# Designing a minibinder against ribosomal protein uL1

A lone arginine stands out on a patch of target surface otherwise made of prolines, glycines and other nonpolar residues. The target is large ribosomal subunit protein uL1 from Archaeoglobus fulgidus, and the binder is a 72-residue miniprotein that meets it with two helices.

Target sequence: MIVDKDKLVKSIEEAIKNGKKRRFVETVEMAVNLRNVDMKKPENRIDTVVNLPHGLGKPRKIGVFAKGDTALKAKEAGADVVITPEEIDELAKDKRRAKKLANSIDFFIAEAPLMPEIGRKLGPVLGPRGKIPQPIPPLADPKPFIDRLRNSVKIRTRDKTTFHAPIGSENMDVEKIAENAMEILKVVENKYENPTQVVKSVYVKKTMGPAVRVV

Starting binder: WWSDDEYREFRRFVDRMDDAWEEYARRIADGDDDDENDALWDRLYETVFKPFLEFLERVERKHRRRRRRRRR

Here is the predicted structure of the unmutated complex.
């Protein structure tokens, strides 16, 4: 176990208390530094979506690539944007519009048969931004996938031994923020055989506040 | 109604497609020319995406046979 929940609660309370009070609600973030891991090997990298049990205090925006019945169901499920194959063609011809869309949407999902077309036509826009759509099976109801992603964050190391992610908002119950953080740390615990030897440090902070070391 | 084995295989294809997209995006970001980028996509399509689409067709065909046997 990398850290217990009580330690996280104390550290998050301190991080919130140490920051200046502002007119807006700040995000609480966690940074995790790793050691003794060769990130030149792709199998050692972390690149995954973590569903936070309590969300961030603000739902993520979800885009859906779909046609027909699935597109209708996605709209009824409250997807922030639904993109048809015809619109994929239009976005491919207008890179400025495609980049604006990609930046405005946190997660995409797509009907699985559309993935090759999306890759060829929008891959250059979506890939570098980390917005690769999650494929869903044909005939699957998109609603559960949309609902799950609304409270999710992506954690990604690439070739570095560090990642950071939002874990909540300063106005959330600190225990809920800590439970979100624990869910992210489980990814490290499940990925590496000796997580206490691999984790160098864990910090929490408000976006504009000083960091508090948890481990 | 996909079986556990069908969903498990679908998940493996998803992982392979994620890797393929990441490789493609990395190459495009490095500024390689359009012909080389198109060739890379064609190779990824043949080795990753085409087998995925064939898998989807097999699963769809299997479930259509079950529907036809119940139609009467």

Every structure and outcome here comes from computation, and no affinity has been measured. Each mutant is built on the best design so far, the incumbent, and compared with it.

In the starting model, the binder's first helix lays Phe10 and Val14 against target Pro135, Trp21 between target Met115 and Ile132, and Tyr24 and Ile28 on target Pro124. Its second helix covers target Ala112, Pro113 and Pro116, while its Asp38 and Asp42 form salt bridges with that arginine, Arg120.

1. Under Met17→Ile/Trp21→Ser/Asp42→Tyr, predicted affinity for the target goes down. Binder Trp21 spreads over target Met115, Ile118, Gly119, Leu126, Ile132 and Pro133, a surface serine is too small and polar to cover. Tyrosine at 42 gives up the charge that pairs with target Arg120, while Met17 only grazes the target. The mutant has no reliable placement, and either of the two larger sacrifices could be responsible.

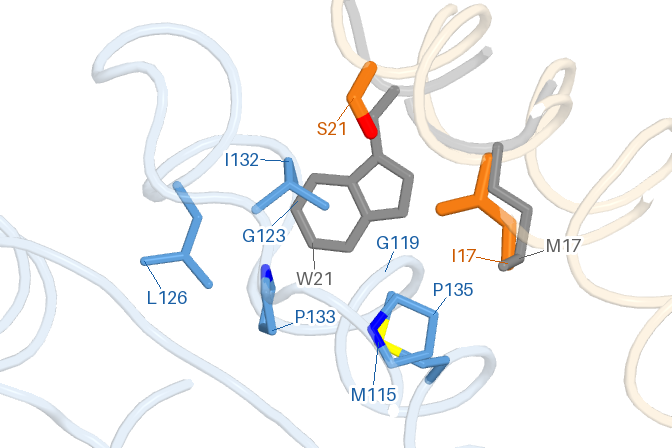
Trp21→Ser and Met17→Ile near target Met115, Ile132 and Pro135, with old side chains gray, new ones orange and target residues blue. Dashes in these pictures mark polar contacts in a single prediction; a bond that most other predictions lack is treated as absent in the text.

2. Grafting Tyr7→Thr/Tyr24→Phe/Tyr45→Trp onto the incumbent loosens its predicted grip. Binder Tyr7 just brushes target Pro137, whereas Tyr24 rests on Pro124 and Tyr45 on Pro116. Both proline partners stay aromatic, yet the docking becomes uncertain. The old contacts do not reveal why.

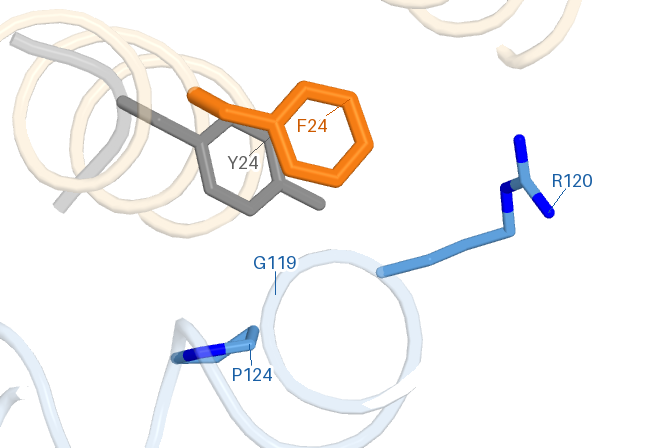
Tyr24→Phe beside target Gly119, Arg120 and Pro124.

3. The Tyr24→His change is predicted to hurt binding. With no other substitution present, the loss belongs to this position in the binder's first helix. No trustworthy pose emerges, but I infer that the smaller, more polar imidazole makes a poorer cover for the ring of target Pro124.

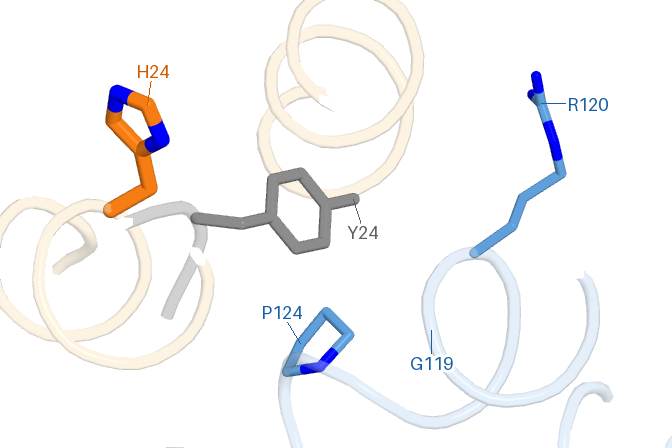
Tyr24→His with target Gly119, Arg120 and Pro124.

4. The computed verdict on Asp18→Met is improved binding. The aspartate in the binder's first helix scarcely reaches target Ile132, whereas methionine packs against it. A flexible, nonpolar chain probably suits that isoleucine better than a carboxylate, which prefers water. Binder Trp21 loses touch with target Leu126, but the balance is favorable and this mutant becomes the incumbent.

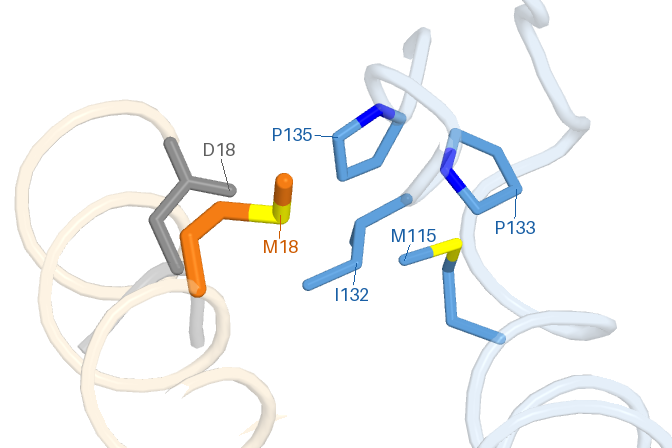
Asp18→Met near target Met115, Ile132, Pro133 and Pro135.

5. Introduced into the incumbent, Met17→Phe/Leu53→Ile/Leu56→Met produces a large loss in predicted binding. Binder Met17 by now lies against target Met115 and Pro135, Leu53 against Pro116, and Leu56 against Ala112, Pro113 and Pro138. All the replacements are hydrophobic, yet the binder cannot be placed with confidence. Shape presumably matters here as well as greasiness, though no single substitution can be blamed.

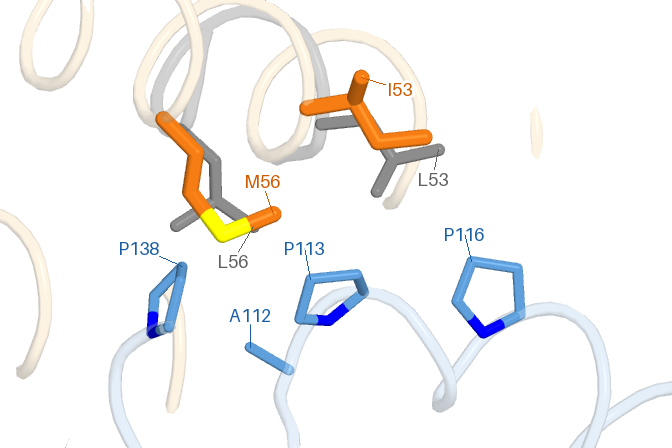
Leu56→Met and Leu53→Ile opposite target Ala112, Pro113, Pro116 and Pro138.

6. Under Met17→Val/Trp21→Tyr, modelled affinity holds roughly steady. Binder Tyr21 hydrogen-bonds to the backbone of target Met115 and Gly119 and keeps much of the tryptophan's packing, but lets go of Gly123 and Pro133. Val17 keeps Met115 and loses Pro135. Elsewhere, binder Tyr24 gains contact with target Arg120, while Asp42 loses its salt bridge and Ala25 leaves target Gly127. Gains and losses seem to cancel, and the incumbent stays.

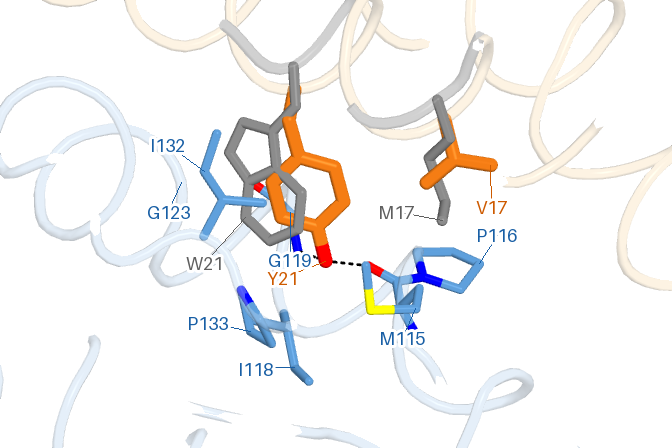
Trp21→Tyr and Met17→Val near target Met115, Gly119 and Ile132.

7. Grafting on Glu22→Gln/Ile28→Ser/Leu56→Gln greatly loosens the predicted grip. Binder Glu22 only skims target Ile132, but Ile28 sits on Pro124 and Leu56 on Ala112, Pro113 and Pro138. Those alanine and proline side chains offer nothing for a hydroxyl or amide to bond with, which may be why no dependable complex is found.

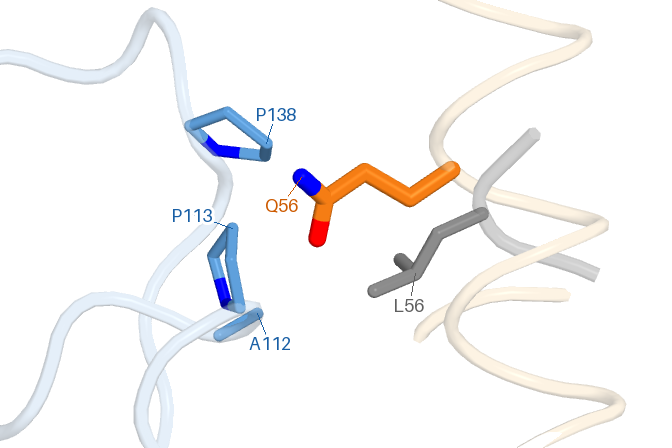
Leu56→Gln facing target Ala112, Pro113 and Pro138.

8. The Ile28→Tyr/Phe52→Val/Leu56→Ala change badly hurts computed binding. Binder Phe52 and Leu56 share the job of covering target Ala112, and shortening both plausibly leaves a gap under the second helix. Tyrosine also adds bulk where Ile28 meets target Pro124. The pose is too uncertain to tell these effects apart.

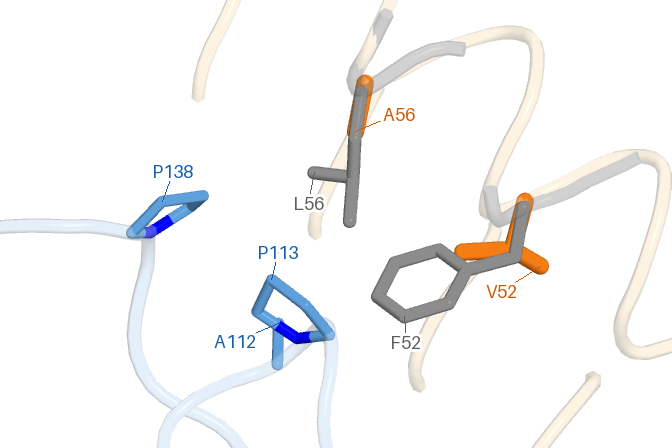
Leu56→Ala and Phe52→Val, laid onto the earlier design's pose, with target Ala112, Pro113 and Pro138.

9. For Trp21→Ile/Trp41→Phe/Glu60→Lys, the verdict is improved predicted binding. Binder Ile21 retains only target Gly119 and Ile132 from the tryptophan's broad footprint. Phe41 stays on Gly119 and Arg120 but releases Pro116, and binder Glu22 settles against Ile132. Position 60 makes no lasting contact with either charge. Smaller hydrophobes may let the helices seat more comfortably over the glycine, although the shrinking footprints do not themselves explain the gain. All three substitutions pass into the new incumbent and share the credit.

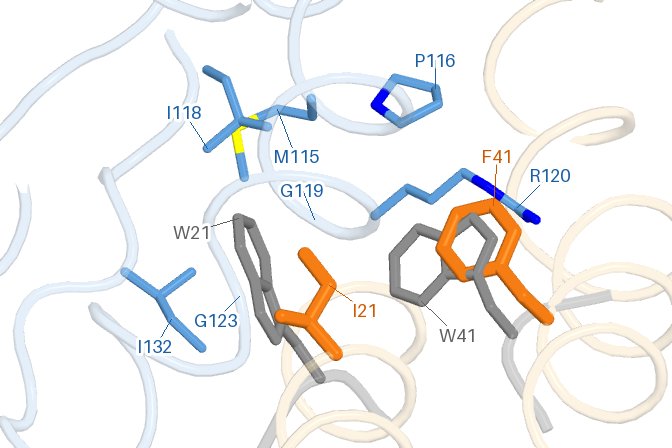
Trp21→Ile and Trp41→Phe around target Gly119, Arg120 and Ile132.

10. Introducing Glu22→Trp/Tyr24→Glu/Leu56→Lys produces a steep loss in expected binding, and the binder's position becomes unclear. In the incumbent, binder Glu22 touches target Ile132 and pairs with Arg156, though it also lies near the like-charged Asp47. Tryptophan removes both the attraction and the repulsion. The other substitutions put charges where Tyr24 covers target Arg120 and Pro124 and where Leu56 covers its nonpolar patch, which is likely to be costly.

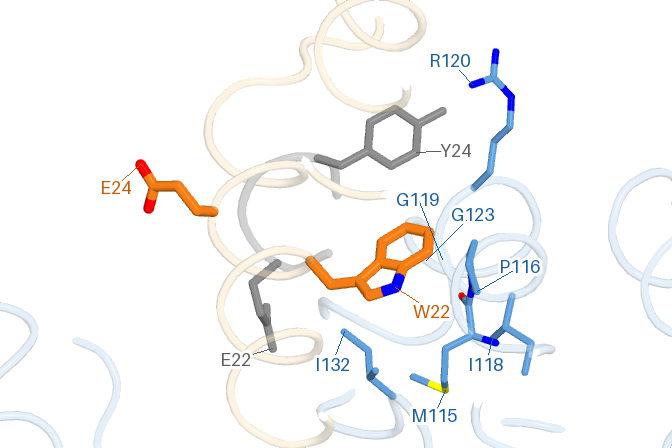
Glu22→Trp and Tyr24→Glu, laid onto the earlier design's pose, near target Gly119, Arg120 and Ile132.

11. Under Val14→Trp/Ile21→Ser, predicted affinity falls sharply. Tryptophan may be too large for the place where binder Val14 meets target Pro135, and serine removes the hydrophobic cover over Gly119 and Ile132. No convincing pose remains. Serine at 21 has now appeared in two weaker mutants, though never alone.

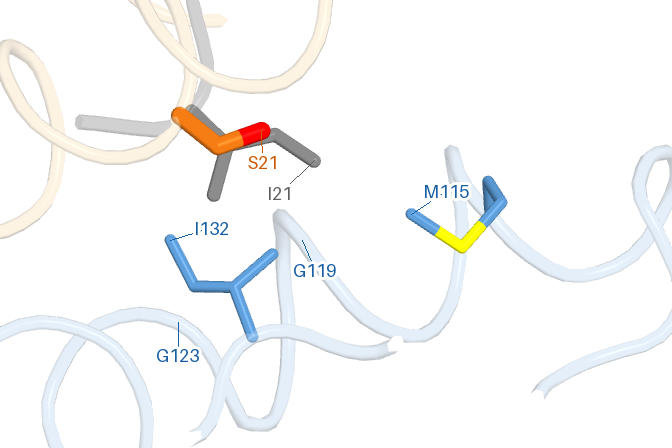
Ile21→Ser with target Met115, Gly119, Gly123 and Ile132.

12. Grafting Met18→Val/Phe41→His onto the incumbent markedly loosens its modelled grip. Valine may fall short of target Ile132, which the methionine reaches. Histidine puts a more polar ring where binder Phe41 lies over Gly119 and Arg120. Both explanations are tentative, since the mutant does not dock reliably.

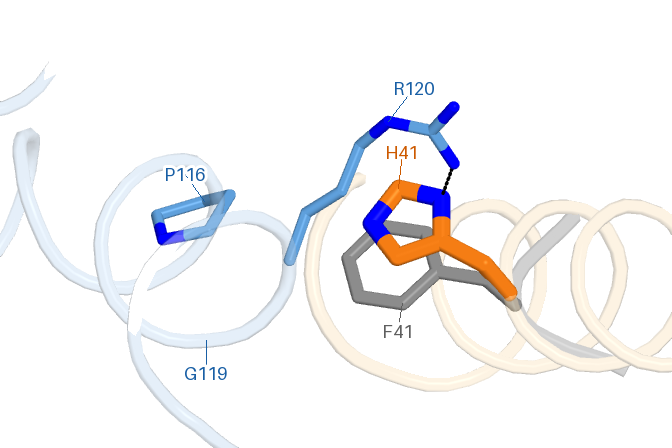
Phe41→His beside target Pro116, Gly119 and Arg120.

13. The Trp1→Phe/Phe10→Val/Val14→Met change is predicted to hurt binding severely, and leaves the complex poorly defined. Binder Trp1 has no stable contact to lose at this stage, but Phe10 spans target Ala112, Pro135, Ile136 and Pro137. Valine could hardly bridge that surface, and a longer side chain at 14 may crowd Pro135.

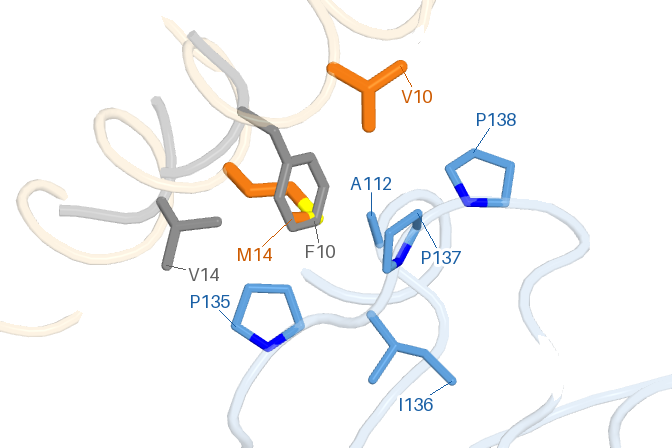
Phe10→Val and Val14→Met near target Ala112 and the stretch from Pro135 to Pro138.

14. The computed verdict on Trp2→Asn/Ala25→Met is greatly reduced binding. In the binder's N-terminal loop, Asn2 abandons target Pro137 and Pro138, although Trp1 picks up Pro137. Met25 presses on target Gly123, Pro124 and Gly127, which alanine only grazed. Meanwhile binder Ile21 loses Gly119, Glu22 loses Ile132 and Tyr24 loses Pro124. The methionine may be propping the first helix away from the target, but the lost tryptophan could matter too.

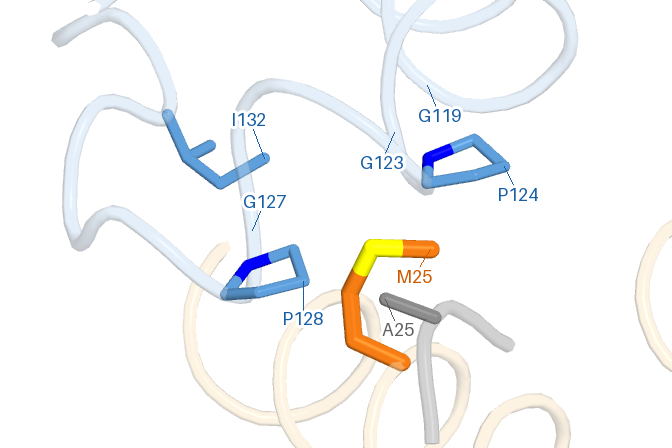
Ala25→Met against target Gly123, Pro124 and Gly127.

15. Introduced into the incumbent, Trp2→Tyr/Ile28→Val produces a gain in predicted binding. Binder Tyr2 keeps a ring on target Pro137 while giving up Pro138, and Val28 still packs on Pro124. Binder Glu22 also no longer sits close to target Asp47. Relief of that repulsion may help, though neither substitution is tested alone. Both are kept.

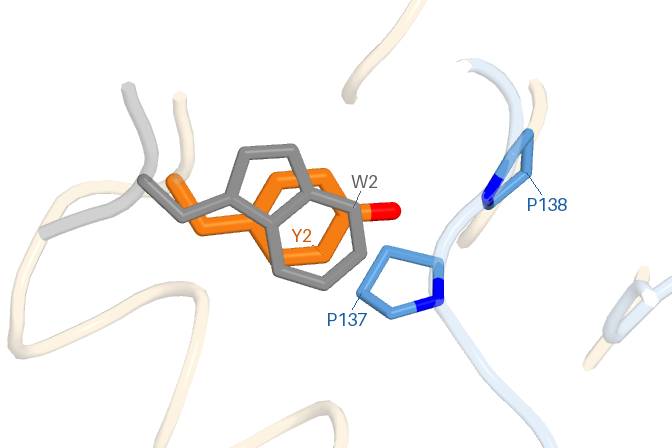
Trp2→Tyr beside target Pro137 and Pro138.

The best design overall thus carries Trp2→Tyr/Asp18→Met/Trp21→Ile/Ile28→Val/Trp41→Phe/Glu60→Lys. It is predicted to bind far better than the starting design, with a confidently modelled interface.

Final binder: WYSDDEYREFRRFVDRMMDAIEEYARRVADGDDDDENDALFDRLYETVFKPFLEFLERVKRKHRRRRRRRRR

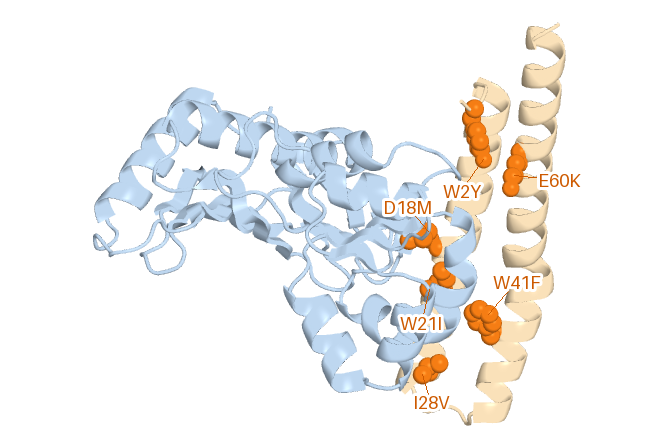
The final complex, with the target pale blue, the binder pale orange and side chains that differ from the start shown as orange spheres.

For this target, the predictions favor a nonpolar binder face with carefully sized side chains. They favor aromatics against the target's prolines: Trp1 and Tyr2 on Pro137, Phe10 across Pro135 to Pro137, Tyr24 on Pro124, and Tyr45 and Phe49 on Pro116. Binder Val14 and Met17 cover Pro135, while Phe52, Leu53 and Leu56 cover the patch around Ala112 and Pro113. Target Arg120 is met by two carboxylates, Asp38 and Asp42, and by the ring of Phe41.

The clearest single preferences are methionine over aspartate at binder position 18, against target Ile132, and tyrosine over histidine at 24. From combined substitutions, the predictions also favor moderate bulk near target Gly119 and Pro124, with isoleucine at 21 and valine at 28. With the same caution, they argue against serine at 21 or 28, histidine at 41, larger residues at 14 or 25, shrinking Phe10, and replacing Leu56.